Redesigning an antibody Fv against an Hpt domain

The Fv covered a largely helical face of an Hpt domain-containing protein from an unclassified Anaerocolumna, where hydrophobic side chains lay beside a row of glutamates. All structures and binding changes here came from a prediction of each variant's interface, not from measurement.

Target: MDEIIVDIYSFRKDAGLDYDTLKELYFIFAEEIIQEKNEINTYLEQNKAEELLPVVHKMKGIASSYRTPVILEIAVGLESKLKNKDFDTLEPVINQLNKAIAQVADAIALYFQN

Starting Fv: VH: EVKLEESGGGLVQPGGSMKLSCAASGFNLSLFRMDWVRQSPEKGLEWVAEIGYKKRDYAIHYAESVKGRFTVSRDDSKSSVYLQMNSLRAEDTGIYYCSGIRSRYWGQGTLVTVSA VL: QVVLTQSPGIMSASPGEKVTITCSASSSVSLMYWFQQKPGTSPKLWIYSASNLISGVPARFRGSGSGTSYSLTISRMEAEDAATYYCQQAFDYPYTFGGGTKLEIK

Here is the predicted structure of the unmutated complex.
């Protein structure tokens, strides 16, 4: 039951983009998701868990759009915790998110090496 | 080949209205957020509005200078994005571009002149 | 709202000279984008995420910076590099552009 890390092939087919445009788009996506991760970690460090929901909601939308199910699934879970004000259990989930983002960034880099 | 083409610009009096269109081809518009950006000699490049797509809940954002006067919309079945501009002012004069795929592609622009 | 201040507003450079254009943000921004625009044409995305060149951009271009301070550098000016360059932040709404730097060839 291995998760697809990022489904770039499917996205390329659906979007109708050439290889070079797709590469640039995914590198921009990777930088954006890393920045959203940094924003999440900053809010957590500042004990501002209530500010996380808009950022996590944005991340969920982007992860869905770029076919990154591992990030999407974690973001959905994190969003649920935030909506239920379950703030005491966020750090393990955010640690999972950080790892998933690194995995996706690596997968994107590897895909476009070939 | 990705192509964006704006249309609908022209001369309009202050207080008037105008609707701009952006026709997209060569890619599936329904997967991308799209932006309107304008350019004038006085202010240079100025972001105007963004409209999201289905997976972003069609989220819409406006620059403060146009909020309440401009409405962005899309029709993915026609591969088009629109900007309805109402209560136009002289400072709205400029070239209006549509831009997409993370600003990788821009149309040629359409000139809007707001003058008495 | 984040104000981006570009410097200089206009400059000239001889072929082969190193050119540096700066973009200063009123508050910390995460990522900076650079556009090149030649007269009569629309802007072209040139550098994304502060330092990554768009495919087809000559290797003599370099982007750098973080936080509030960003720059675009051309290691050896060429005539085709004469254009206006804009920085942009497109992470926090409203998106904002710098005022532009017009780069002319001597």
């Amino acid at each position: 039951m291995d998760e697809i890390i990022v489904d770039i092939y499917s996205f390329r087919k659906d979007a109708g983009l050439d290889y070079d445009t797709l590469k640039e788009l995914y590198f921009i996506f990777a930088e954006e998701i890393i920045q959203e991760k940094n924003e999440i970690n900053t809010y957590l460090e500042q004990n501002k868990a209530e500010e996380l929901l808009p950022v996590v909601h944005k991340m969920k939308g982007i992860a869905s759009s770029y076919r990154t199910p591992v990030i999407l699934e974690i973001a959905v879970g994190l969003e649920s915790k935030l909506k239920n004000k379950d703030f005491d259990t966020l750090e393990p989930v955010i640690n999972q998110l950080n790892k998933a983002i690194a995995q996706v960034a690596d997968a994107i880099a590897l895909y476009f090496q070939n | 080949e990705v192509k964006l083409e704006e249309s609908g610009g022209g001369l309009v009096q202050p207080g008037g209205s105008m609707k701009l269109s952006c026709a997209a081809s060569g890619f599936n518009l329904s997967l991308f957020r799209m932006d309107w950006v304008r350019q004038s000699p006085e202010k240079g490049l100025e972001w105007v509005a963004e409209i999201g797509y289905k997976k972003r809940d069609y989220a819409i954002h406006y620059a403060e200078s146009v909020k309440g006067r401009f409405t962005v919309s899309r029709d993915d079945s026609k591969s088009s994005v629109y900007l309805q501009m109402n209560s136009l002012r002289a400072e709205d004069t400029g070239i209006y571009y549509c831009s997409g795929i993370r600003s990788r592609y821009w149309g040629q622009g359409t000139l809007v002149t707001v003058s008495a | 709202q984040v104000v981006l201040t570009q410097s200089p507003g206009i400059m000239s450079a001889s072929p082969g000279e190193k050119v540096t254009i700066t973009c200063s943000a009123s508050s910390s921004v995460s990522l900076m984008y650079w556009f090149q625009q030649k007269p009569g044409t629309s802007p072209k995305l040139w550098i994304y995420s502060a330092s990554n060149l768009i495919s087809g951009v000559p290797a003599r271009f370099r982007g750098s910076g973080s936080g509030t301070s960003y720059s675009l550098t051309i290691s050896r000016m060429e005539a085709e590099d004469a254009a206006t360059y804009y920085c942009q932040q497109a992470f926090d709404y409203p998106y904002t552009f710098g005022g532009g730097t017009k780069l002319e060839i001597k």

Numbering is sequential along each chain. H: and L: mark the binder's heavy and light chains, and unprefixed residues are the target's. Each candidate was compared with the template, the best design up to then.

1. H:I101L/L:L31K was predicted to bind more tightly and became the template. In CDR-H3, H:Leu101 kept the isoleucine's contact with Leu25 but left Leu17. In CDR-L1, leucine had rested against Glu31, Glu32 and Gln35, whereas L:Lys31 lay along Glu32 and formed a salt bridge with Glu36, albeit near Lys58. A cation plausibly suited this acidic patch, though neither swap was tested alone.

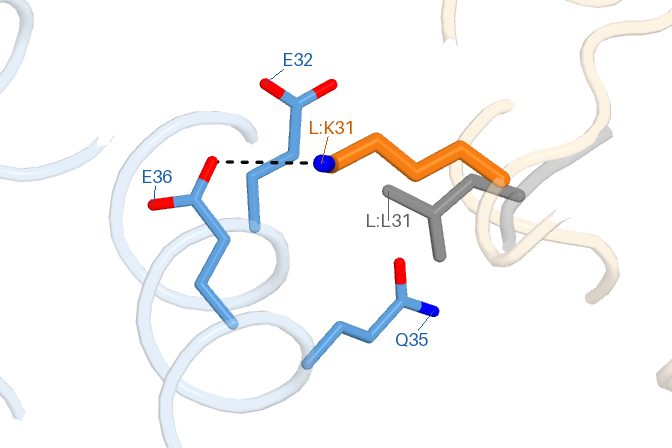
L:L31K near Glu32, Gln35 and Glu36, with the old binder laid onto the new pose, the old side chain gray, the new one orange and target residues blue. Each close-up shows one of several predicted models, with close polar atoms joined by dashes; only those that persist from model to model count as bonds in the text.

2. With H:L31Y/H:L101V, predicted binding weakened. H:Leu31 in CDR-H1 had touched Asp14 and Ala15, but the bulkier tyrosine kept only Asp14. H:Val101 still reached Leu25. The light chain also lost its salt bridge to Glu36 and hydrogen bonds to Glu32 and Glu39, so the cost may have been spread across the interface.

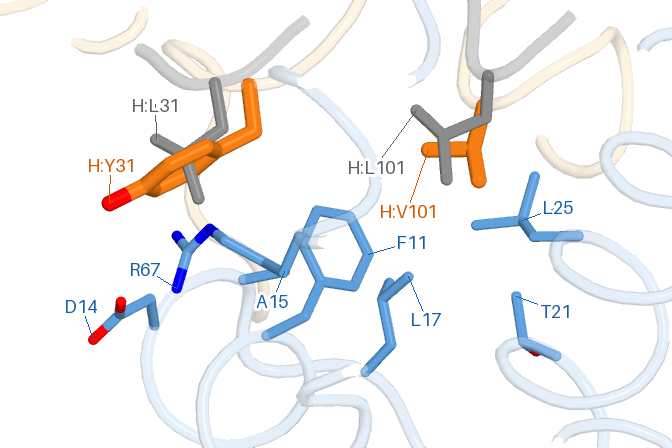
H:L31Y/H:L101V among Phe11, Asp14, Ala15, Leu17, Thr21, Leu25 and Arg67.

3. H:G26L/L:Y33R was predicted to bind far more weakly. H:Gly26 had grazed Gly16, and L:Tyr33 had hydrogen-bonded to Glu32. The candidate could not be placed reliably on the target, so there were no new contacts to explain the loss.

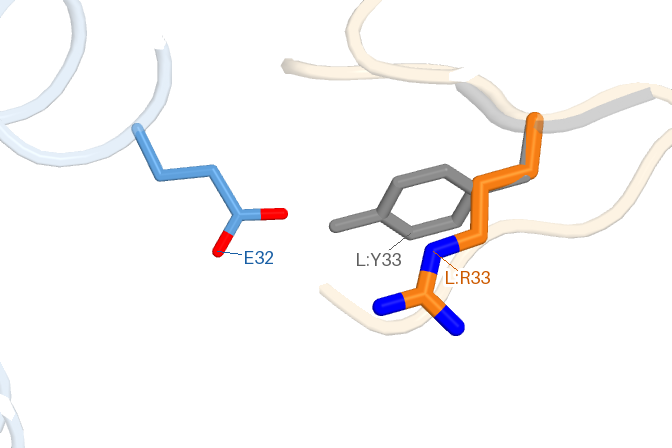
L:Y33R beside Glu32, with the variant laid onto the earlier design's pose.

4. For H:N28D/H:L101F/H:R104Q/L:S30H, modelled binding fell sharply, and the binding mode was uncertain. The original residues had supplied hydrogen bonds from H:Asn28 to the backbone of Asp14 and Ala15, packing on Leu25, a salt bridge from H:Arg104 to Glu24, and a hydrogen bond from L:Ser30 to Glu39. No single swap could be blamed.

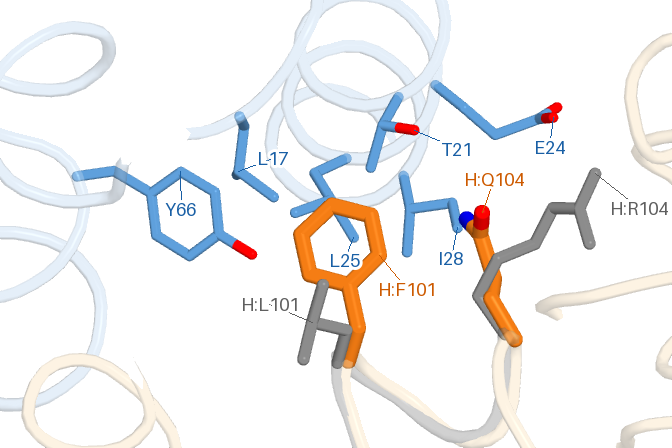
H:L101F/H:R104Q near Leu17, Thr21, Glu24, Leu25, Ile28 and Tyr66, with the variant laid onto the earlier design's pose.

5. H:G26V/L:Y48W gave much weaker predicted binding and no dependable complex. The framework residue L:Tyr48 had lain against Phe27, Ile28 and Glu31, where tryptophan may have been too large. Alternatively, since both replacements of H:Gly26 accompanied large losses, CDR-H1 may have needed glycine's backbone freedom.

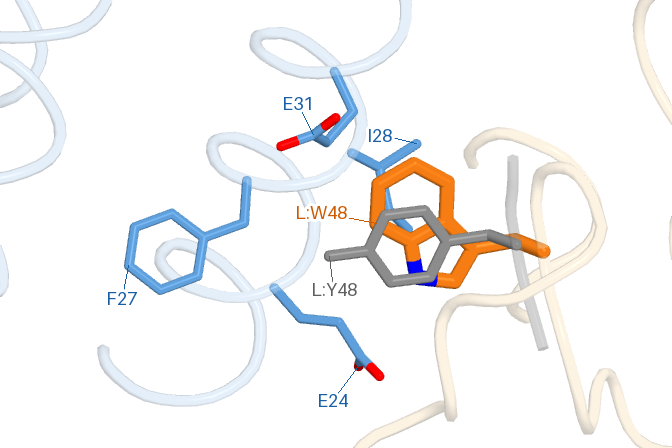
L:Y48W beside Glu24, Phe27, Ile28 and Glu31.

6. H:R104L/L:F91Y was predicted to bind far more tightly and became the template. H:Leu104 traded the arginine's salt bridge to Glu24 for packing against Glu24, Leu25 and Ile28. Covering this hydrophobic helix face was probably worth more than an ion pair. In CDR-L3, L:Phe91 had made a backbone hydrogen bond to Lys58, while the tyrosine instead leaned on Glu39 and hydrogen-bonded to it.

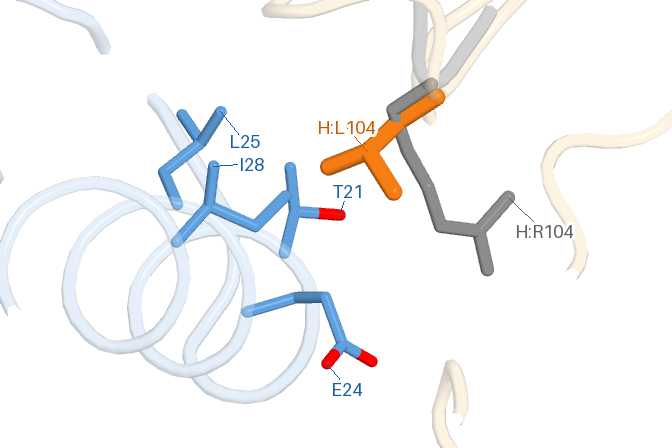
H:R104L beside Thr21, Glu24, Leu25 and Ile28.

7. H:Y53N/H:R56F/L:K31R/L:N52K left predicted binding about the same, and the template stayed. In CDR-H2, H:Asn53 lost the tyrosine's hydrogen bond to Ser65, and H:Phe56 touched Gly61 as arginine had. L:Arg31 kept only the Glu36 salt bridge, where lysine had also paired with Glu32. L:Lys52 added a salt bridge to the asparagine's existing contact with Glu31. Gains and losses may have cancelled.

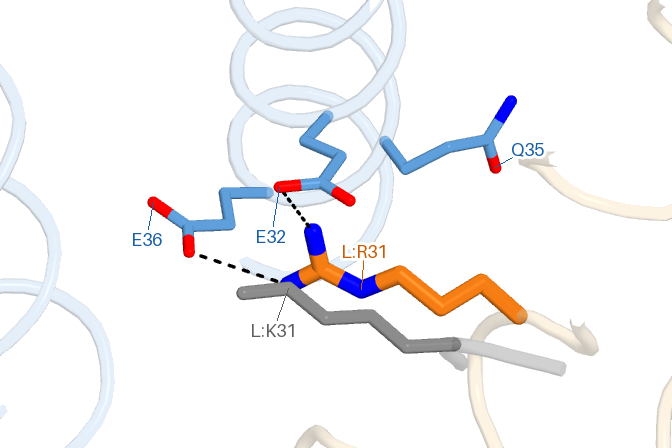
L:K31R near Glu32, Gln35 and Glu36.

8. Tighter binding was predicted for H:K55P/H:R56F/H:R102S/L:A90L, which was carried forward. H:Lys55 had sat near the like-charged Arg67; proline removed that pairing and settled against Gly61 and Ser65. H:Phe56 extended the arginine's Gly61 contact to Ile62. Nonpolar rings plausibly suited this stretch, where glycine leaves the helix accessible. H:Ser102 kept Ile28 but gave up the arginine's Leu25 contact and Glu32 salt bridge. Neither residue at L:90 made steady contact.

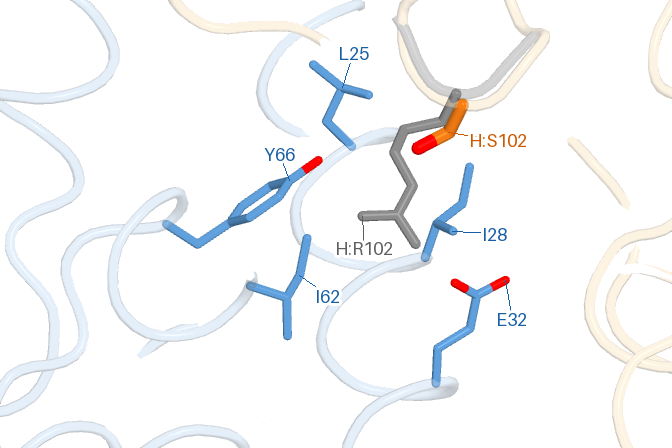
H:R102S among Leu25, Ile28, Glu32, Ile62 and Tyr66.

9. H:L31I/H:L101F was expected to bind much more weakly. H:Ile31 kept the leucine's contacts with Asp14 and Ala15, and H:Phe101 added Leu17 and Thr21 to Leu25. However, H:Tyr53 and H:Pro55 both stopped packing against Ser65. The larger ring may have shifted the heavy chain, though the contacts did not explain so large a drop.

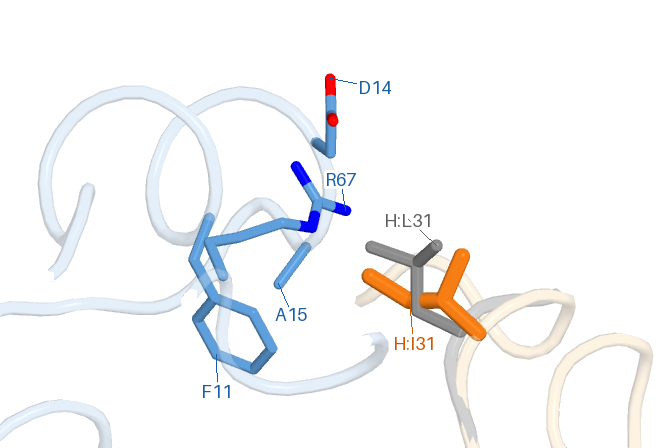
H:L31I near Phe11, Asp14, Ala15 and Arg67.

10. H:F32Y/L:S30V weakened predicted binding. H:Phe32 had nestled among Phe11, Ala15 and Leu25, and tyrosine lost Ala15, suggesting that a hydroxyl fitted poorly in this nonpolar site. L:Val30 packed against Gln35, which serine had only brushed, but the pair still came out behind.

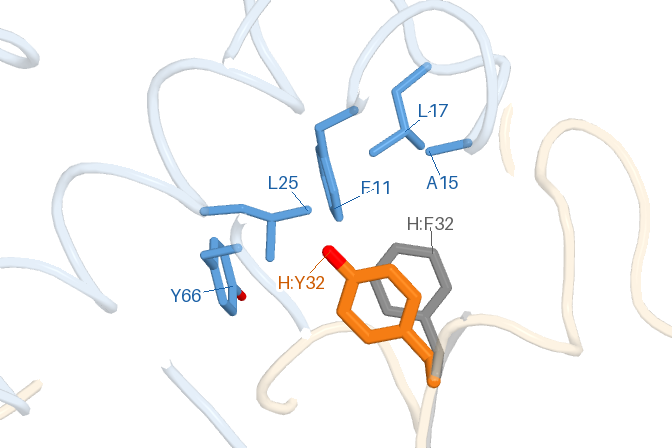
H:F32Y among Phe11, Ala15, Leu17, Leu25 and Tyr66.

11. For H:R33P/H:F56R/H:L104R/L:K31Y, the prediction was far weaker binding. H:Arg104 regained the Glu24 salt bridge but lost Leu25 and Ile28. H:Arg56 only skimmed Gly61 and Ile62, and neighbouring H:Pro55 came away too. L:Tyr31 touched Glu32 and Gln35 without the lysine's salt bridge. H:33 made no steady contact before or after. Losing two hydrophobic patches was a likely cause, though the proline could also have distorted CDR-H1.

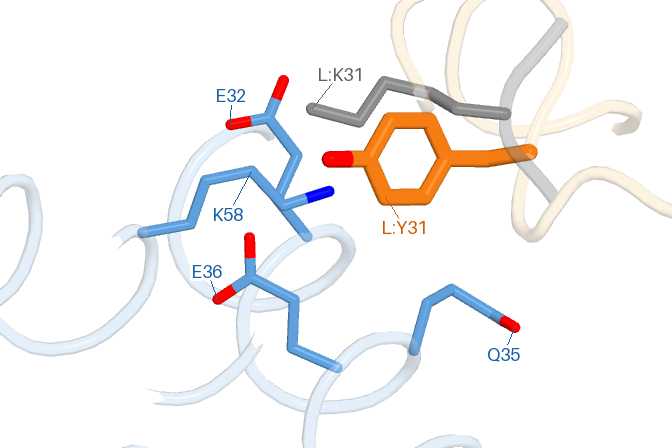
L:K31Y near Glu32, Gln35, Glu36 and Lys58.

12. H:Y53N/L:K31L was predicted to bind about as well as the template, which was retained. H:Asn53 lost the tyrosine's hydrogen bond and packing at Ser65. L:Leu31 touched Glu32 and Gln35 in place of the salt bridge. The lysine's charge therefore seemed dispensable here, although new contacts elsewhere, including H:Leu101 with Leu17, may have compensated.

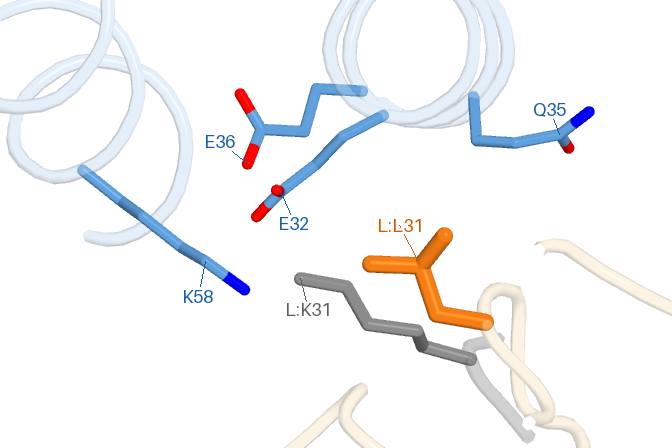
L:K31L beside Glu32, Gln35, Glu36 and Lys58.

13. H:P55I/L:S49R made little difference to modelled binding and was not kept. H:Ile55 preserved the proline's contacts and added Ser64. In CDR-L2, L:Arg49 exchanged the serine's backbone hydrogen bond to Gln35 for packing on Glu31 and Gln35 and a salt bridge to Glu32. L:Tyr33 lost its bond to Glu32, so one partner may simply have replaced another.

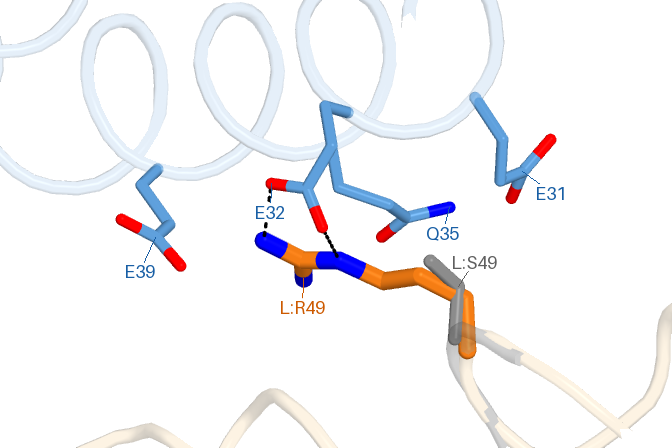
L:S49R near Glu31, Glu32, Gln35 and Glu39.

14. With H:Y53N/H:K54E/L:K31R/L:Y91H, predicted binding was essentially unchanged, as was the template. H:Asn53 again drew back from Ser65, and H:54 had no steady contact with either charge. L:Arg31 kept the Glu32 salt bridge and reached Gln35, but approached Lys58. L:His91 dropped the hydrogen bond that tyrosine had been making to Tyr43, suggesting that this bond was not essential.

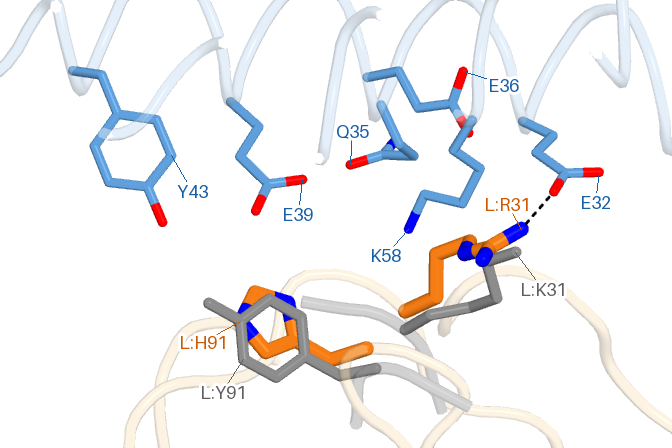
L:K31R/L:Y91H among Glu32, Gln35, Glu36, Glu39, Tyr43 and Lys58.

15. H:L104N/L:N52R was predicted to bind more weakly. Leucine had covered Glu24, Leu25 and Ile28, while the polar H:Asn104 merely grazed Glu24. L:Arg52 added a salt bridge at Glu31, where asparagine had only packed, but this apparently could not replace the hydrophobic contact.

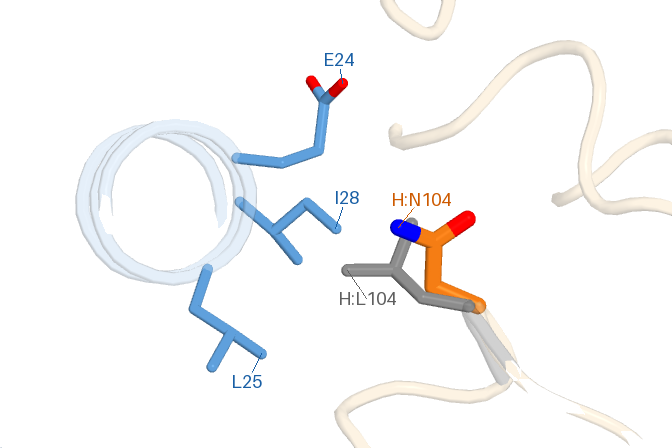
H:L104N beside Glu24, Leu25 and Ile28.

Candidate 8 was the best overall, with a confidently modelled interface and far tighter predicted binding than the start. It carried H:K55P/H:R56F/H:I101L/H:R102S/H:R104L/L:L31K/L:A90L/L:F91Y.

Final Fv: VH: EVKLEESGGGLVQPGGSMKLSCAASGFNLSLFRMDWVRQSPEKGLEWVAEIGYKPFDYAIHYAESVKGRFTVSRDDSKSSVYLQMNSLRAEDTGIYYCSGLSSLYWGQGTLVTVSA VL: QVVLTQSPGIMSASPGEKVTITCSASSSVSKMYWFQQKPGTSPKLWIYSASNLISGVPARFRGSGSGTSYSLTISRMEAEDAATYYCQQLYDYPYTFGGGTKLEIK

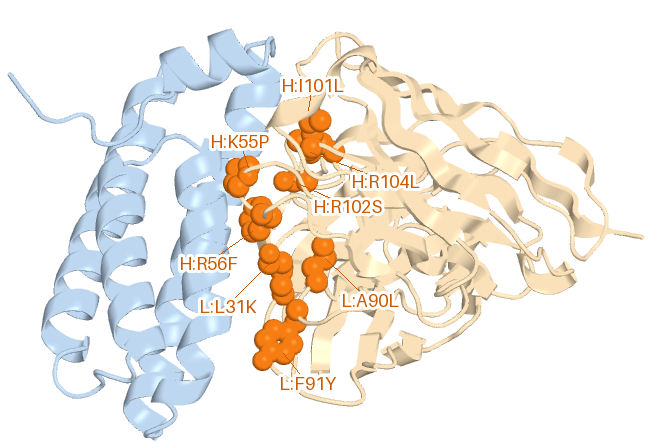
The final complex, with the target pale blue, the binder pale orange and side chains that differ from the start as orange spheres.

Because swaps always came in groups, preferences at single positions remained inferences. The predictions most consistently favored hydrophobic cover over Leu25 and Ile28, with leucine at H:104 and H:101, flanked by H:Phe32 against Phe11 and Ala15 and L:Tyr48 against Phe27 and Ile28. Around Gly61, Ile62 and Ser65, they favored proline or isoleucine at H:55 and phenylalanine at H:56. The acidic edge was more permissive: L:31 accepted lysine, arginine or leucine, and added salt bridges from L:49 or L:52 came with no net gain. The predictions argued for keeping H:Gly26 and the backbone bonds of H:Asn28, and for avoiding aromatic bulk at H:101, a hydroxyl on H:Phe32, and polar or charged side chains at H:104.